An arginine on a helix, close to an exposed strand edge and a cluster of acidic side chains, was the most distinctive residue of this site on the peptidase subunit of the ATP-dependent protease HslVU from Lactobacillus iners. A 69-residue minibinder was varied against it one substitution at a time, and each mutant was compared with the incumbent, the best design up to that point. Every structure and binding outcome here was computed, and none was measured in an experiment.

Target sequence: MTTICAVRHKGKIAIAGDGQVTLGEKVIAKSTAKKVRRIYHNQVVVGFAGGVADAVSLQDMLEGKLETYSGDLRRSTVEMAQGWRKDPTLAKLQAMMIAFNDKDLLLISGNGEVLEPDEDVVAIGSGGNYAQAAALAMIRHSSDMDACDIAKEAVLIAAGIDVFTDDKITSDEI

Starting binder: SEARYPTVDEALEAAEREAEALGADIAYVFGRNPGEPFYLALGYYDRATRKITLLSDEPRQPVRIILRN

Computed backbone of the complex, before any changes:
């Protein structure tokens, strides 16, 4: 289980994620997993919820499209979604991915849909709704927090509520 | 800008017209029904190839047409 939160605030996009991996709903398998990574010459940041093998497959597909489309993230994600829908083995993936660069913030869902948040927050995973609500409140009412502060605090708040979210936060920002 | 179209095909035709009129390289159509927290990618028009690509035929209203060079 997982909480990943990405925030656009004050001209920056930041992401934070917890480190917990669970077996079923009852057993903590790992407390230090890295769920946030950079790809494509450090120009794109991704965050994953779901199975690790599925997450690696999604990362590889997106990086291939980023090479083809010269780092255009929006184009790369819609082209990846086209290929995903046509491949029945990919339609079984159980992962969601947040991806951003200096321009676009997108969510790629487990059924291959490309989503853009209506507001400046996207959060995924078992604690995602808690992190989203917290981040929205901080964006609306805290003039001195930057995007990375908000993303990290949102995941920490979710960790206090969701049993599947730990407080071992990794983060990145563009 | 947001707009309403009866079908995804009509929204994509509008995106095509905007891309041609403004000289944009690509026009995306994203849509959201009331209460949904996200805009869904419905399709896009590539002006260089003159090709419309459909990603979803389930209509959403309103839609956003996003132009890029």
């Amino acid at each position: 289980m997982t909480t990943i939160c990405a925030v656009r605030h004050k001209g920056k996009i930041a992401i934070a994620g917890d480190g917990q991996v669970t077996l079923g709903e009852k057993v903590i398998a790992k407390s230090t997993a890295k769920k946030v990574r950079r790809i494509y010459h450090n120009q794109v940041v991704v965050g994953f919820a779901g199975g690790v093998a599925d997450a690696v497959s999604l990362q590889d597909m997106l990086e291939g499209k980023l090479e083809t489309y010269s780092g255009d993230l929006r184009r790369s994600t819609v082209e990846m979604a086209q290929g995903w829908r046509k491949d029945p083995t990919l339609a079984k993936l159980q992962a969601m991915m947040i991806a951003f660069n200096d321009k676009d913030l997108l969510l790629i869902s487990g059924n291959g849909e490309v989503l853009e948040p209506d507001e400046d927050v996207v959060a995924i995973g078992s604690g995602g709704n808690y992190a989203q609500a917290a981040a929205l409140a901080m964006i609306r009412h805290s003039s001195d927090m930057d995007a990375c502060d908000i993303a990290k605090e949102a995941v920490l708040i979710a960790a206090g509520i969701d049993v599947f979210t730990d407080d071992k936060i990794t983060s990145d920002e563009i | 800008s947001e707009a309403r179209y009866p079908t995804v095909d009509e929204a994509l035709e509008a995106a095509e017209r905007e891309a041609e009129a403004l000289g944009a390289d690509i026009a995306y159509v994203f849509g959201r029904n009331p209460g949904e927290p996200f805009y869904l990618a419905l399709g896009y028009y590539d002006r260089a190839t003159r090709k419309i690509t459909l990603l979803s035929d389930e209509p959403r209203q309103p839609v956003r047409i996003i132009l890029r060079n």

That arginine was Arg74; all target residues discussed here are numbered 72 or higher, and lower numbers belong to the binder. In the starting model, the binder's second strand and the loop before it paired with the target's backbone at Val114, Glu116 and Asp118. Binder residues Ile26, Tyr28 and Tyr44 rested against the target helix carrying Arg74, Arg75 and Val78, and salt bridges lay around the interface.

The first mutant changed alanine 41 to leucine, in the binder's second strand. The alanine had lain against target Val114 and shared a backbone hydrogen bond with it. Evaluating the substitution suggested far poorer predicted binding to the target. No reliable bound structure emerged, but a plausible reading was that leucine took up too much room where the two backbones had to meet.

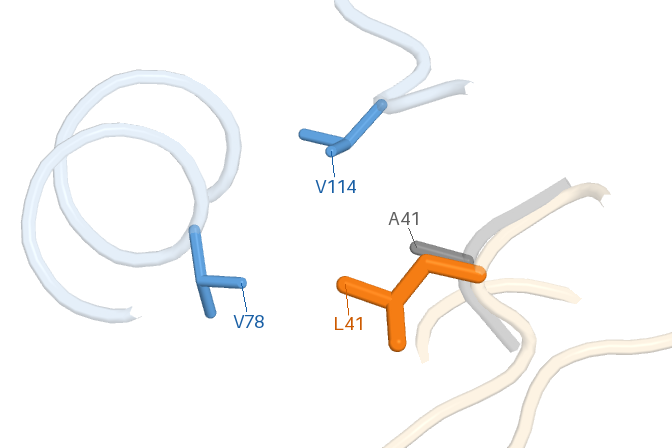
Alanine 41 to leucine, with the old side chain in gray, the new one in orange, and target Val78 and Val114 in blue. Each close-up shows one of several predicted models, with close polar atoms joined by dashes; only those that persist from model to model count as bonds in the text.

In a binder loop, Leu55 touched Val78 and Gln82 on the target helix. For leucine 55 to phenylalanine, the computed call was much worse than the incumbent. The mutant could not be placed on the target with confidence. Phenylalanine kept the position hydrophobic, so the likelier difficulty was fitting a broad, rigid ring against the helix.

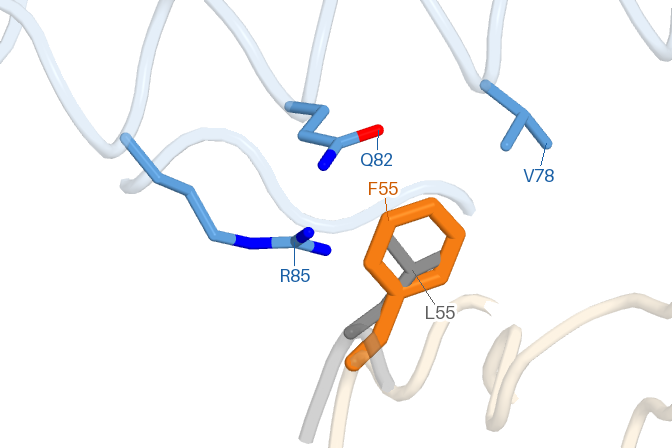
Leucine 55 to phenylalanine, beside target Val78, Gln82 and Arg85.

The same contact with Val78 and Gln82 was then altered by changing leucine 55 to isoleucine. The interaction made by this mutant was predicted to lose strength against the incumbent, and its bound position was uncertain. Isoleucine matches leucine in size but branches nearer the backbone, which suggested that shape mattered in this loop even at equal volume.

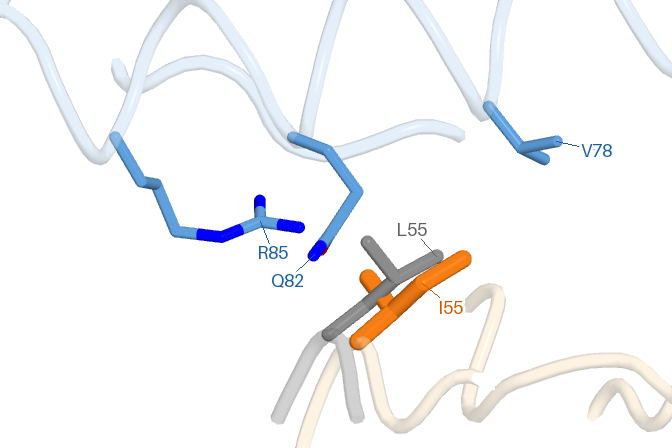
Leucine 55 to isoleucine, with target Val78, Gln82 and Arg85.

Tyrosine 39 to asparagine replaced a second-strand residue that leaned on target Asp118 and hydrogen-bonded, backbone to backbone, with Glu116. Compared with the incumbent, it produced roughly equivalent predicted binding. Asn39 kept the backbone bond and lay against Glu116, while binder Phe30 and Arg32 lost their packing with Val114 and Asp118, respectively. The position seemed to contribute mainly through its backbone. The starting design remained the incumbent.

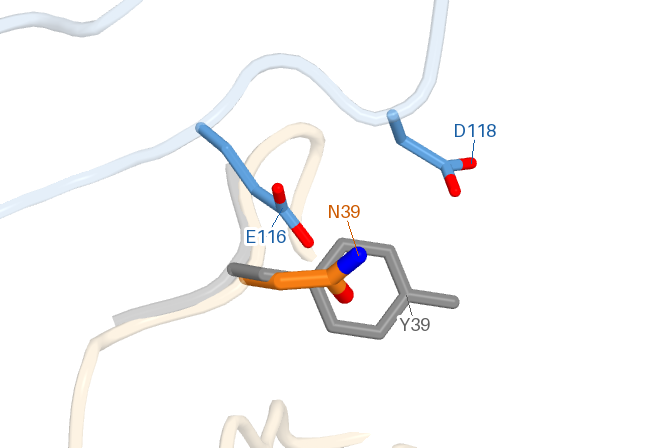
Tyrosine 39 to asparagine, next to target Glu116 and Asp118.

On the binder's fourth strand, Arg68 formed a salt bridge with target Asp104 while sitting near the like charge of Arg74. Modelling arginine 68 to phenylalanine suggested far poorer binding. There was no trustworthy complex to inspect. Any relief from repulsion was presumably outweighed by losing the salt bridge and leaving a nonpolar ring among charged groups.

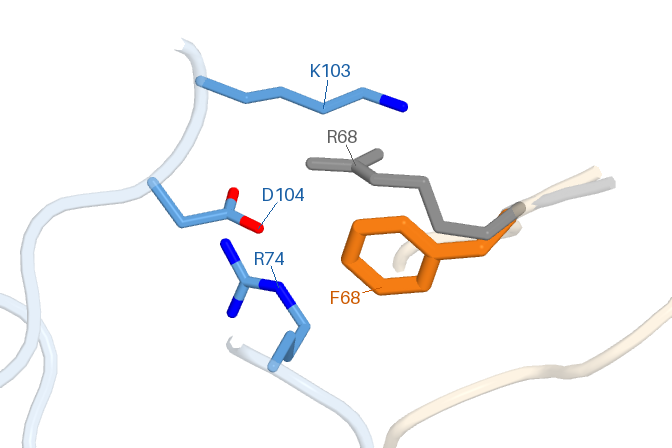
Arginine 68 to phenylalanine, laid onto the earlier design's pose, with target Arg74, Lys103 and Asp104.

Aspartate 46 to glutamine changed the second-strand residue that paired with target Arg75 in a salt bridge. The predicted verdict was far worse, and the binder's placement was left unresolved. Glutamine can still form hydrogen bonds, but it is longer and neutral, so a compact negative charge facing Arg75 was probably what mattered.

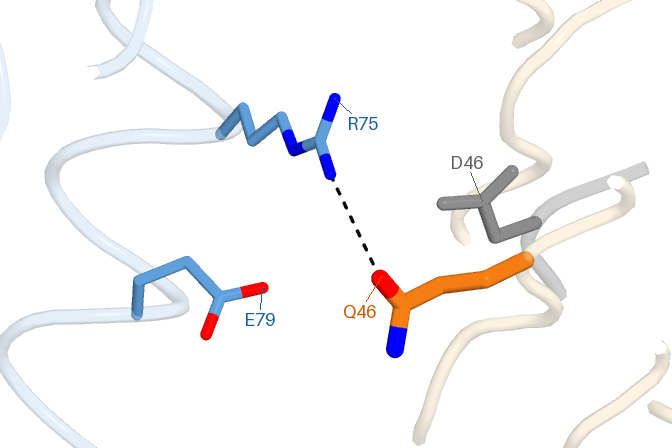
Aspartate 46 to glutamine, near target Arg75 and Glu79.

Leucine 40 to glutamate, also in the second strand, replaced a side chain that rested on target Glu113 and Leu115. This mutant's modelled interaction lost a great deal of strength against the incumbent. No dependable arrangement of the two chains was found. The substitution likely took hydrophobic cover away from Leu115 and also brought a negative charge up to Glu113.

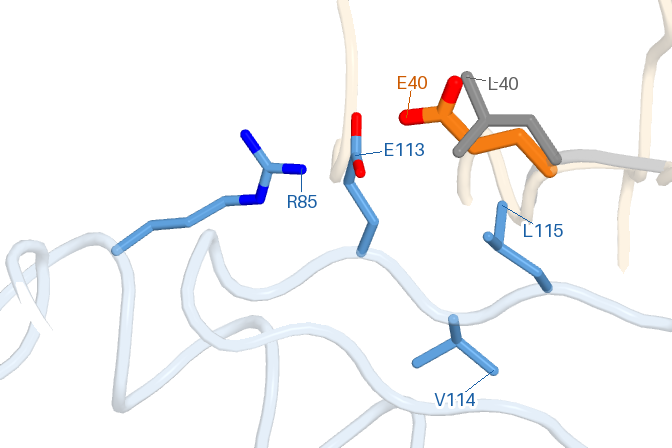
Leucine 40 to glutamate, with target Arg85, Glu113, Val114 and Leu115.

Leucine 55 to methionine returned to the loop residue touching target Val78 and Gln82. Set against the incumbent, it produced tighter predicted binding. Met55 kept the contact with Val78, reached Val114 in place of Gln82, and made a backbone hydrogen bond to Arg85. A flexible, unbranched chain may have settled between the target's helix and strand in a way that phenylalanine and isoleucine could not. This mutant became the incumbent.

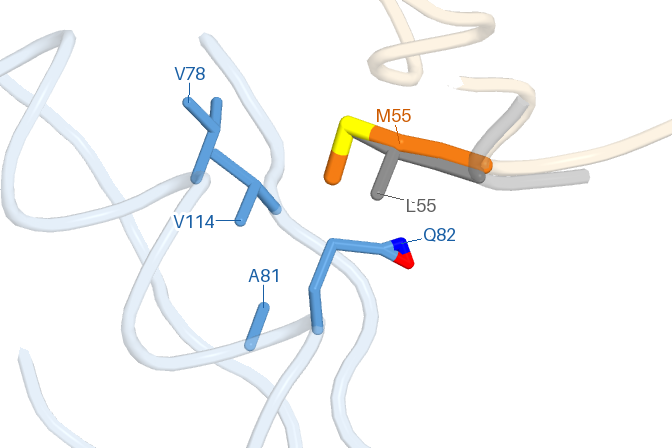
Leucine 55 to methionine, among target Val78, Ala81, Gln82 and Val114.

In that design, Ile66 on the fourth strand only grazed target Arg74 and Glu116. Assessing isoleucine 66 to methionine pointed to much poorer predicted binding, with no well-defined complex. Such light contacts did not explain so large a loss. One possibility was that isoleucine, whose branched shape suits strands, helped to hold the binder's own sheet in position.

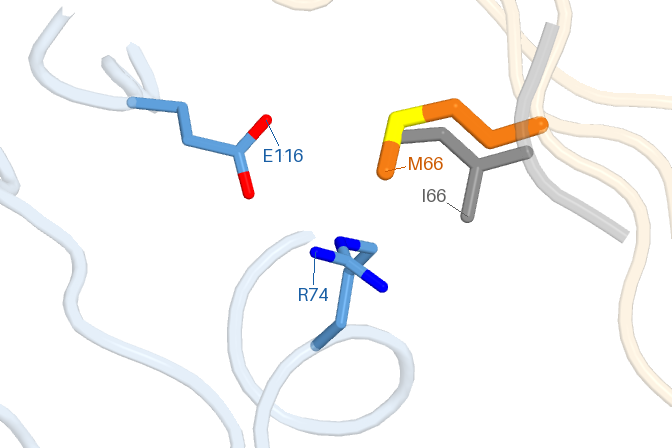
Isoleucine 66 to methionine, beside target Arg74 and Glu116.

Tyrosine 39 to tryptophan enlarged the ring lying on target Asp118, at the position whose backbone paired with Glu116. The computed call was worse. Trp39 retained both interactions and added a hydrogen bond to Asp118, but binder Phe30 came away from Val114. That contact had also gone in the asparagine mutant without evident cost, so the contacts gave no clear explanation. An extra hydrogen bond was no guarantee of improvement.

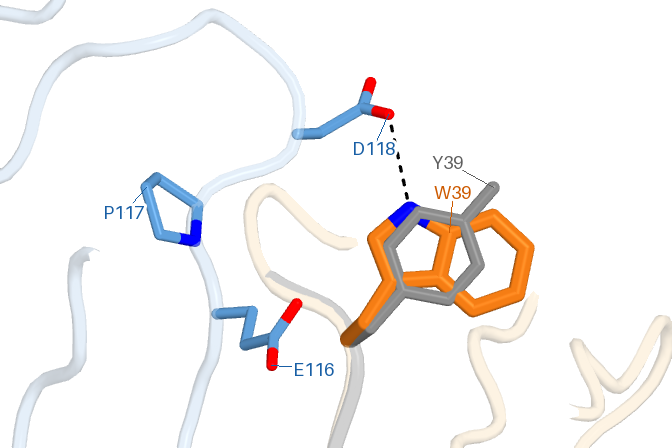
Tyrosine 39 to tryptophan, with target Glu116, Pro117 and Asp118.

Arginine 68 to glutamate reversed the charge that paired with target Asp104 and sat close to Arg74. The resulting interaction was predicted to keep about the strength of the incumbent. Glu68 formed a salt bridge with Arg74 but lay near the negative charges of Asp72 and Asp104, and binder Phe30 lost touch with Val114. Either charge apparently found both a partner and some repulsion in this mixed patch. Arg68 was retained.

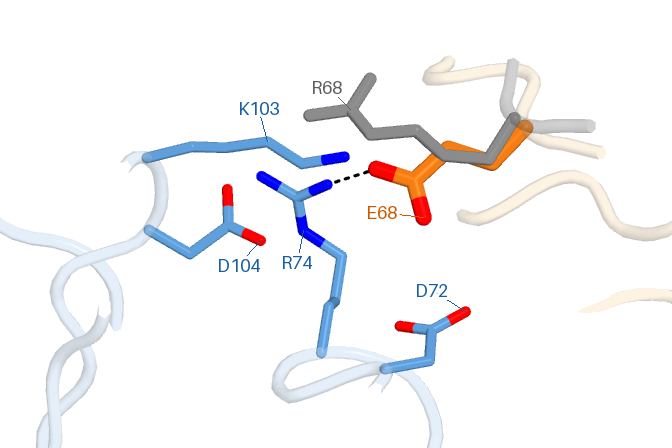
Arginine 68 to glutamate, among target Asp72, Arg74, Lys103 and Asp104.

Arginine 32 to leucine, in the first strand, replaced a residue that lay against target Asp118 and formed a salt bridge with it. Relative to the incumbent, it gave tighter modelled binding. Leu32 only brushed Asp118, and binder Phe38 lost contact with Leu107 and Glu116, so the contacts did not account for the gain. An exposed salt bridge may have been worth little here, given competition from water. Leu32 was carried forward alongside Met55.

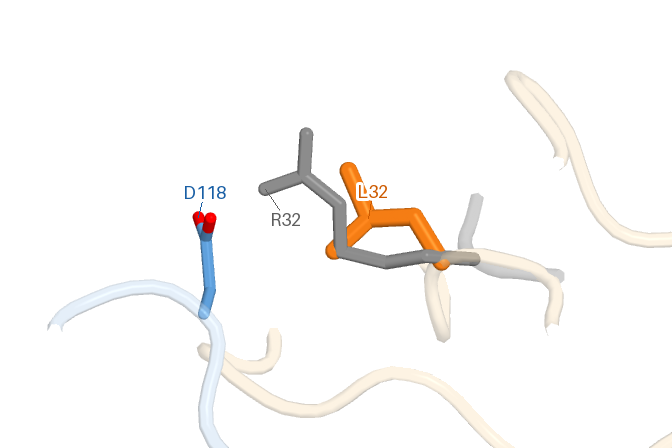
Arginine 32 to leucine, next to target Asp118.

Ser56, the loop neighbour of Met55, had no consistent contact with the target. The prediction for serine 56 to aspartate indicated far poorer binding. Asp56 made only glancing contact with target Arg85, despite their opposite charges. The interface offered no clear cause, though aspartate might have disturbed the shape of the loop that presented Met55.

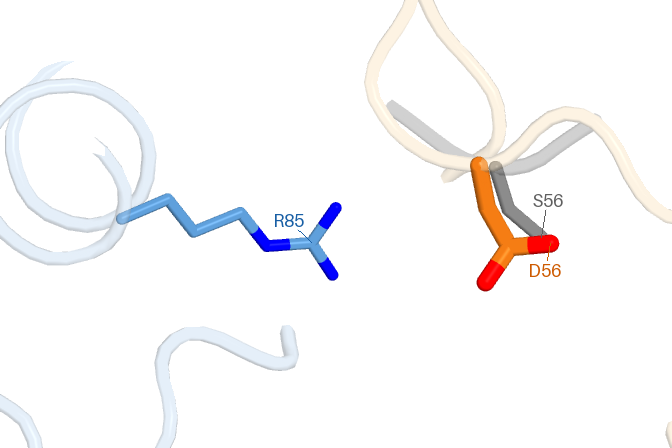
Serine 56 to aspartate, near target Arg85.

Isoleucine 66 to glutamate put a charge on the fourth-strand position that lightly touched target Arg74 and Glu116. The predicted verdict was worse. Glu66 gained a salt bridge with Arg74 but approached the like charge of Glu116. Elsewhere, Met55 regained a lapsed contact with Val114, while Tyr28 stopped packing against Arg75, Phe30 left Val114, and Arg64 lost a salt bridge with Asp118. Repulsion and a shifted sheet may together have outweighed the new ion pair.

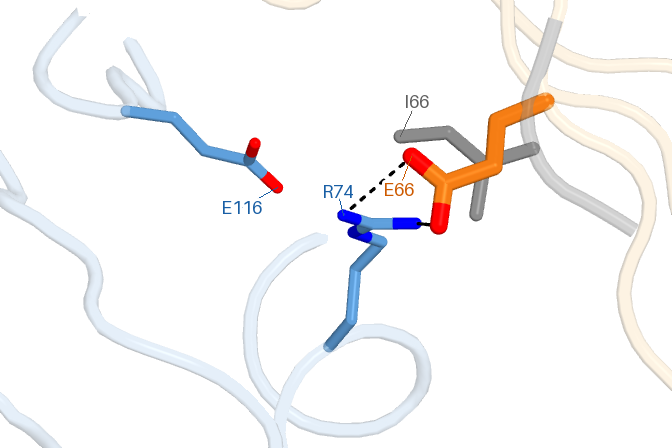
Isoleucine 66 to glutamate, with target Arg74 and Glu116.

Phenylalanine 30 to tyrosine added a hydroxyl to a first-strand ring that contacted target Arg74, Val114 and Glu116. This mutant's computed interaction gained strength over the incumbent. Tyr30 stayed against Arg74 and Glu116, gave up Val114, and formed a hydrogen bond with Arg74. The hydroxyl probably suited these charged neighbours while the ring preserved most of the packing. Tyr30 joined Leu32 and Met55 in the incumbent.

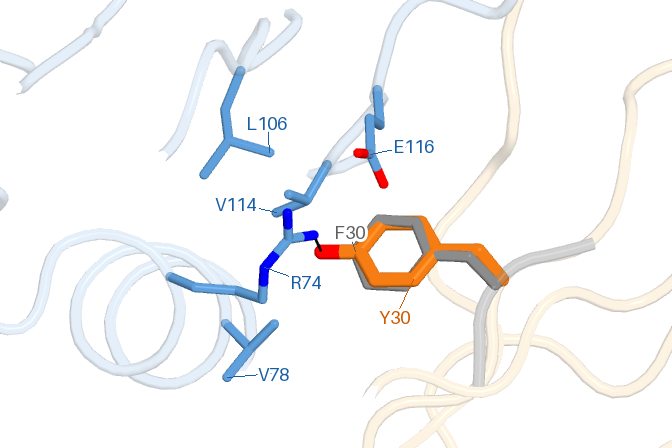
Phenylalanine 30 to tyrosine, among target Arg74, Val78, Leu106, Val114 and Glu116.

Arg64, on the fourth strand, had paired with target Glu116 in the starting design and now formed a salt bridge with Asp118. Changing arginine 64 to aspartate produced far looser predicted binding than the incumbent's. No convincing bound geometry was obtained. The reversal most likely turned attraction into repulsion, since both of the partners seen for this position were acidic.

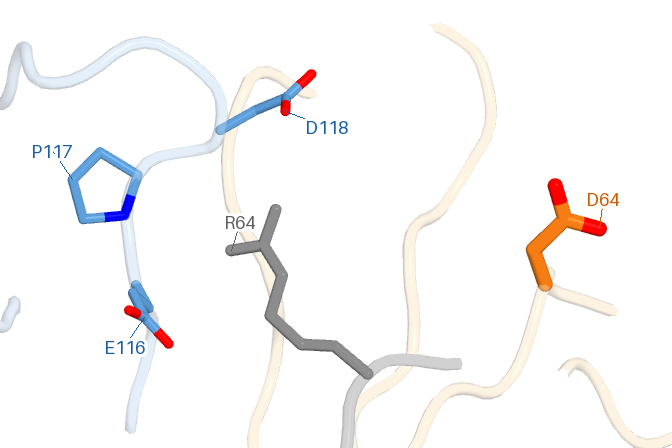
Arginine 64 to aspartate, superimposed on the earlier design's pose, with target Glu116, Pro117 and Asp118.

Alanine 41 to leucine was tried again on the updated incumbent, where the alanine still touched target Val114 and bonded to its backbone. Modelling it suggested much poorer binding. Leu41 kept those interactions and reached Val78, and Met55 picked up Gln82. However, Tyr28 lost its hydrogen bond to the Arg75 backbone, Tyr44 lost its bond to Glu79, and Tyr30 no longer packed against Arg74. The larger side chain appeared to wedge the binder's tyrosines away from the helix.

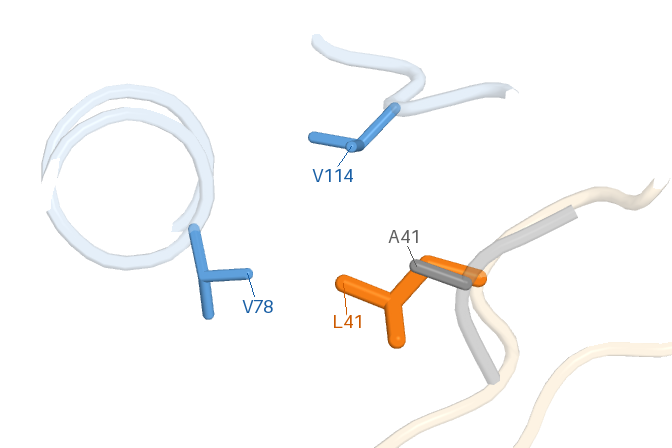
Alanine 41 to leucine, beside target Val78 and Val114.

Arginine 68 to isoleucine placed a branched hydrophobic residue where the arginine still paired with target Asp104 near Arg74. The computed call was far worse, and the model settled on no reliable complex. Together with the phenylalanine and glutamate mutants, this suggested that the position needed a side chain able to pair with one of the surrounding charges.

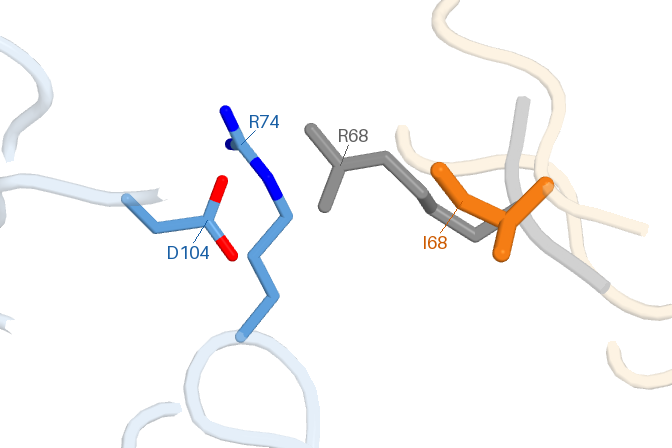
Arginine 68 to isoleucine, near target Arg74 and Asp104.

The best design overall combined leucine 55 to methionine, arginine 32 to leucine and phenylalanine 30 to tyrosine. It was predicted to bind far better than the starting design, and its interface was modelled with confidence.

Final binder: SEARYPTVDEALEAAEREAEALGADIAYVYGLNPGEPFYLALGYYDRATRKITLMSDEPRQPVRIILRN

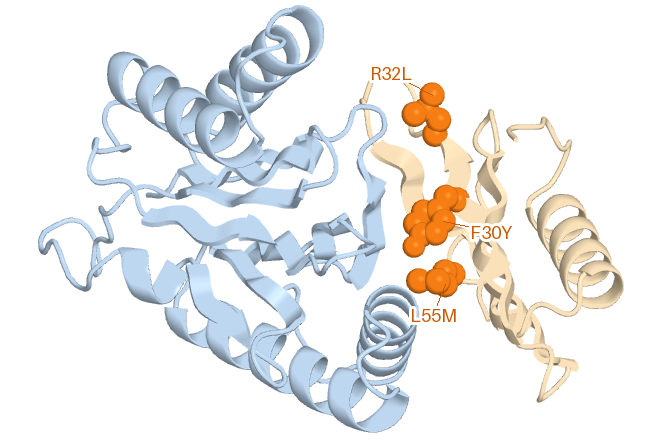
The whole final complex, with the target in pale blue, the binder in pale orange, and the side chains that differ from the start as orange spheres.

Taken together, the predictions favored a binder that paired its backbone with the target's exposed edge, through Pro37, Tyr39 and Ala41 opposite Asp118, Glu116 and Val114. Along that edge they preferred a small residue at 41 and a hydrophobic one at 40, while position 39 accepted asparagine as well as tyrosine. Phe38, which was never varied, covered target Leu107, Leu115, Pro117 and Val122.

Against the helix, the predictions favored tyrosine at 30 to hydrogen-bond with Arg74 and flexible methionine at 55 against Val78, alongside the untested contacts of Ile26, Tyr28 and Tyr44. Around the rim they favored aspartate at 46 for Arg75, arginine at 64 for Asp118, and a charge of either sign at 68. Leucine at 32 and isoleucine at 66 both did better than alternatives that formed salt bridges.

The changes to avoid, on these predictions, were extra bulk at 39 or 41, phenylalanine or isoleucine at 55, methionine at 66, acidic residues at 40, 56, 64 or 66, and loss of charge at 46 or 68.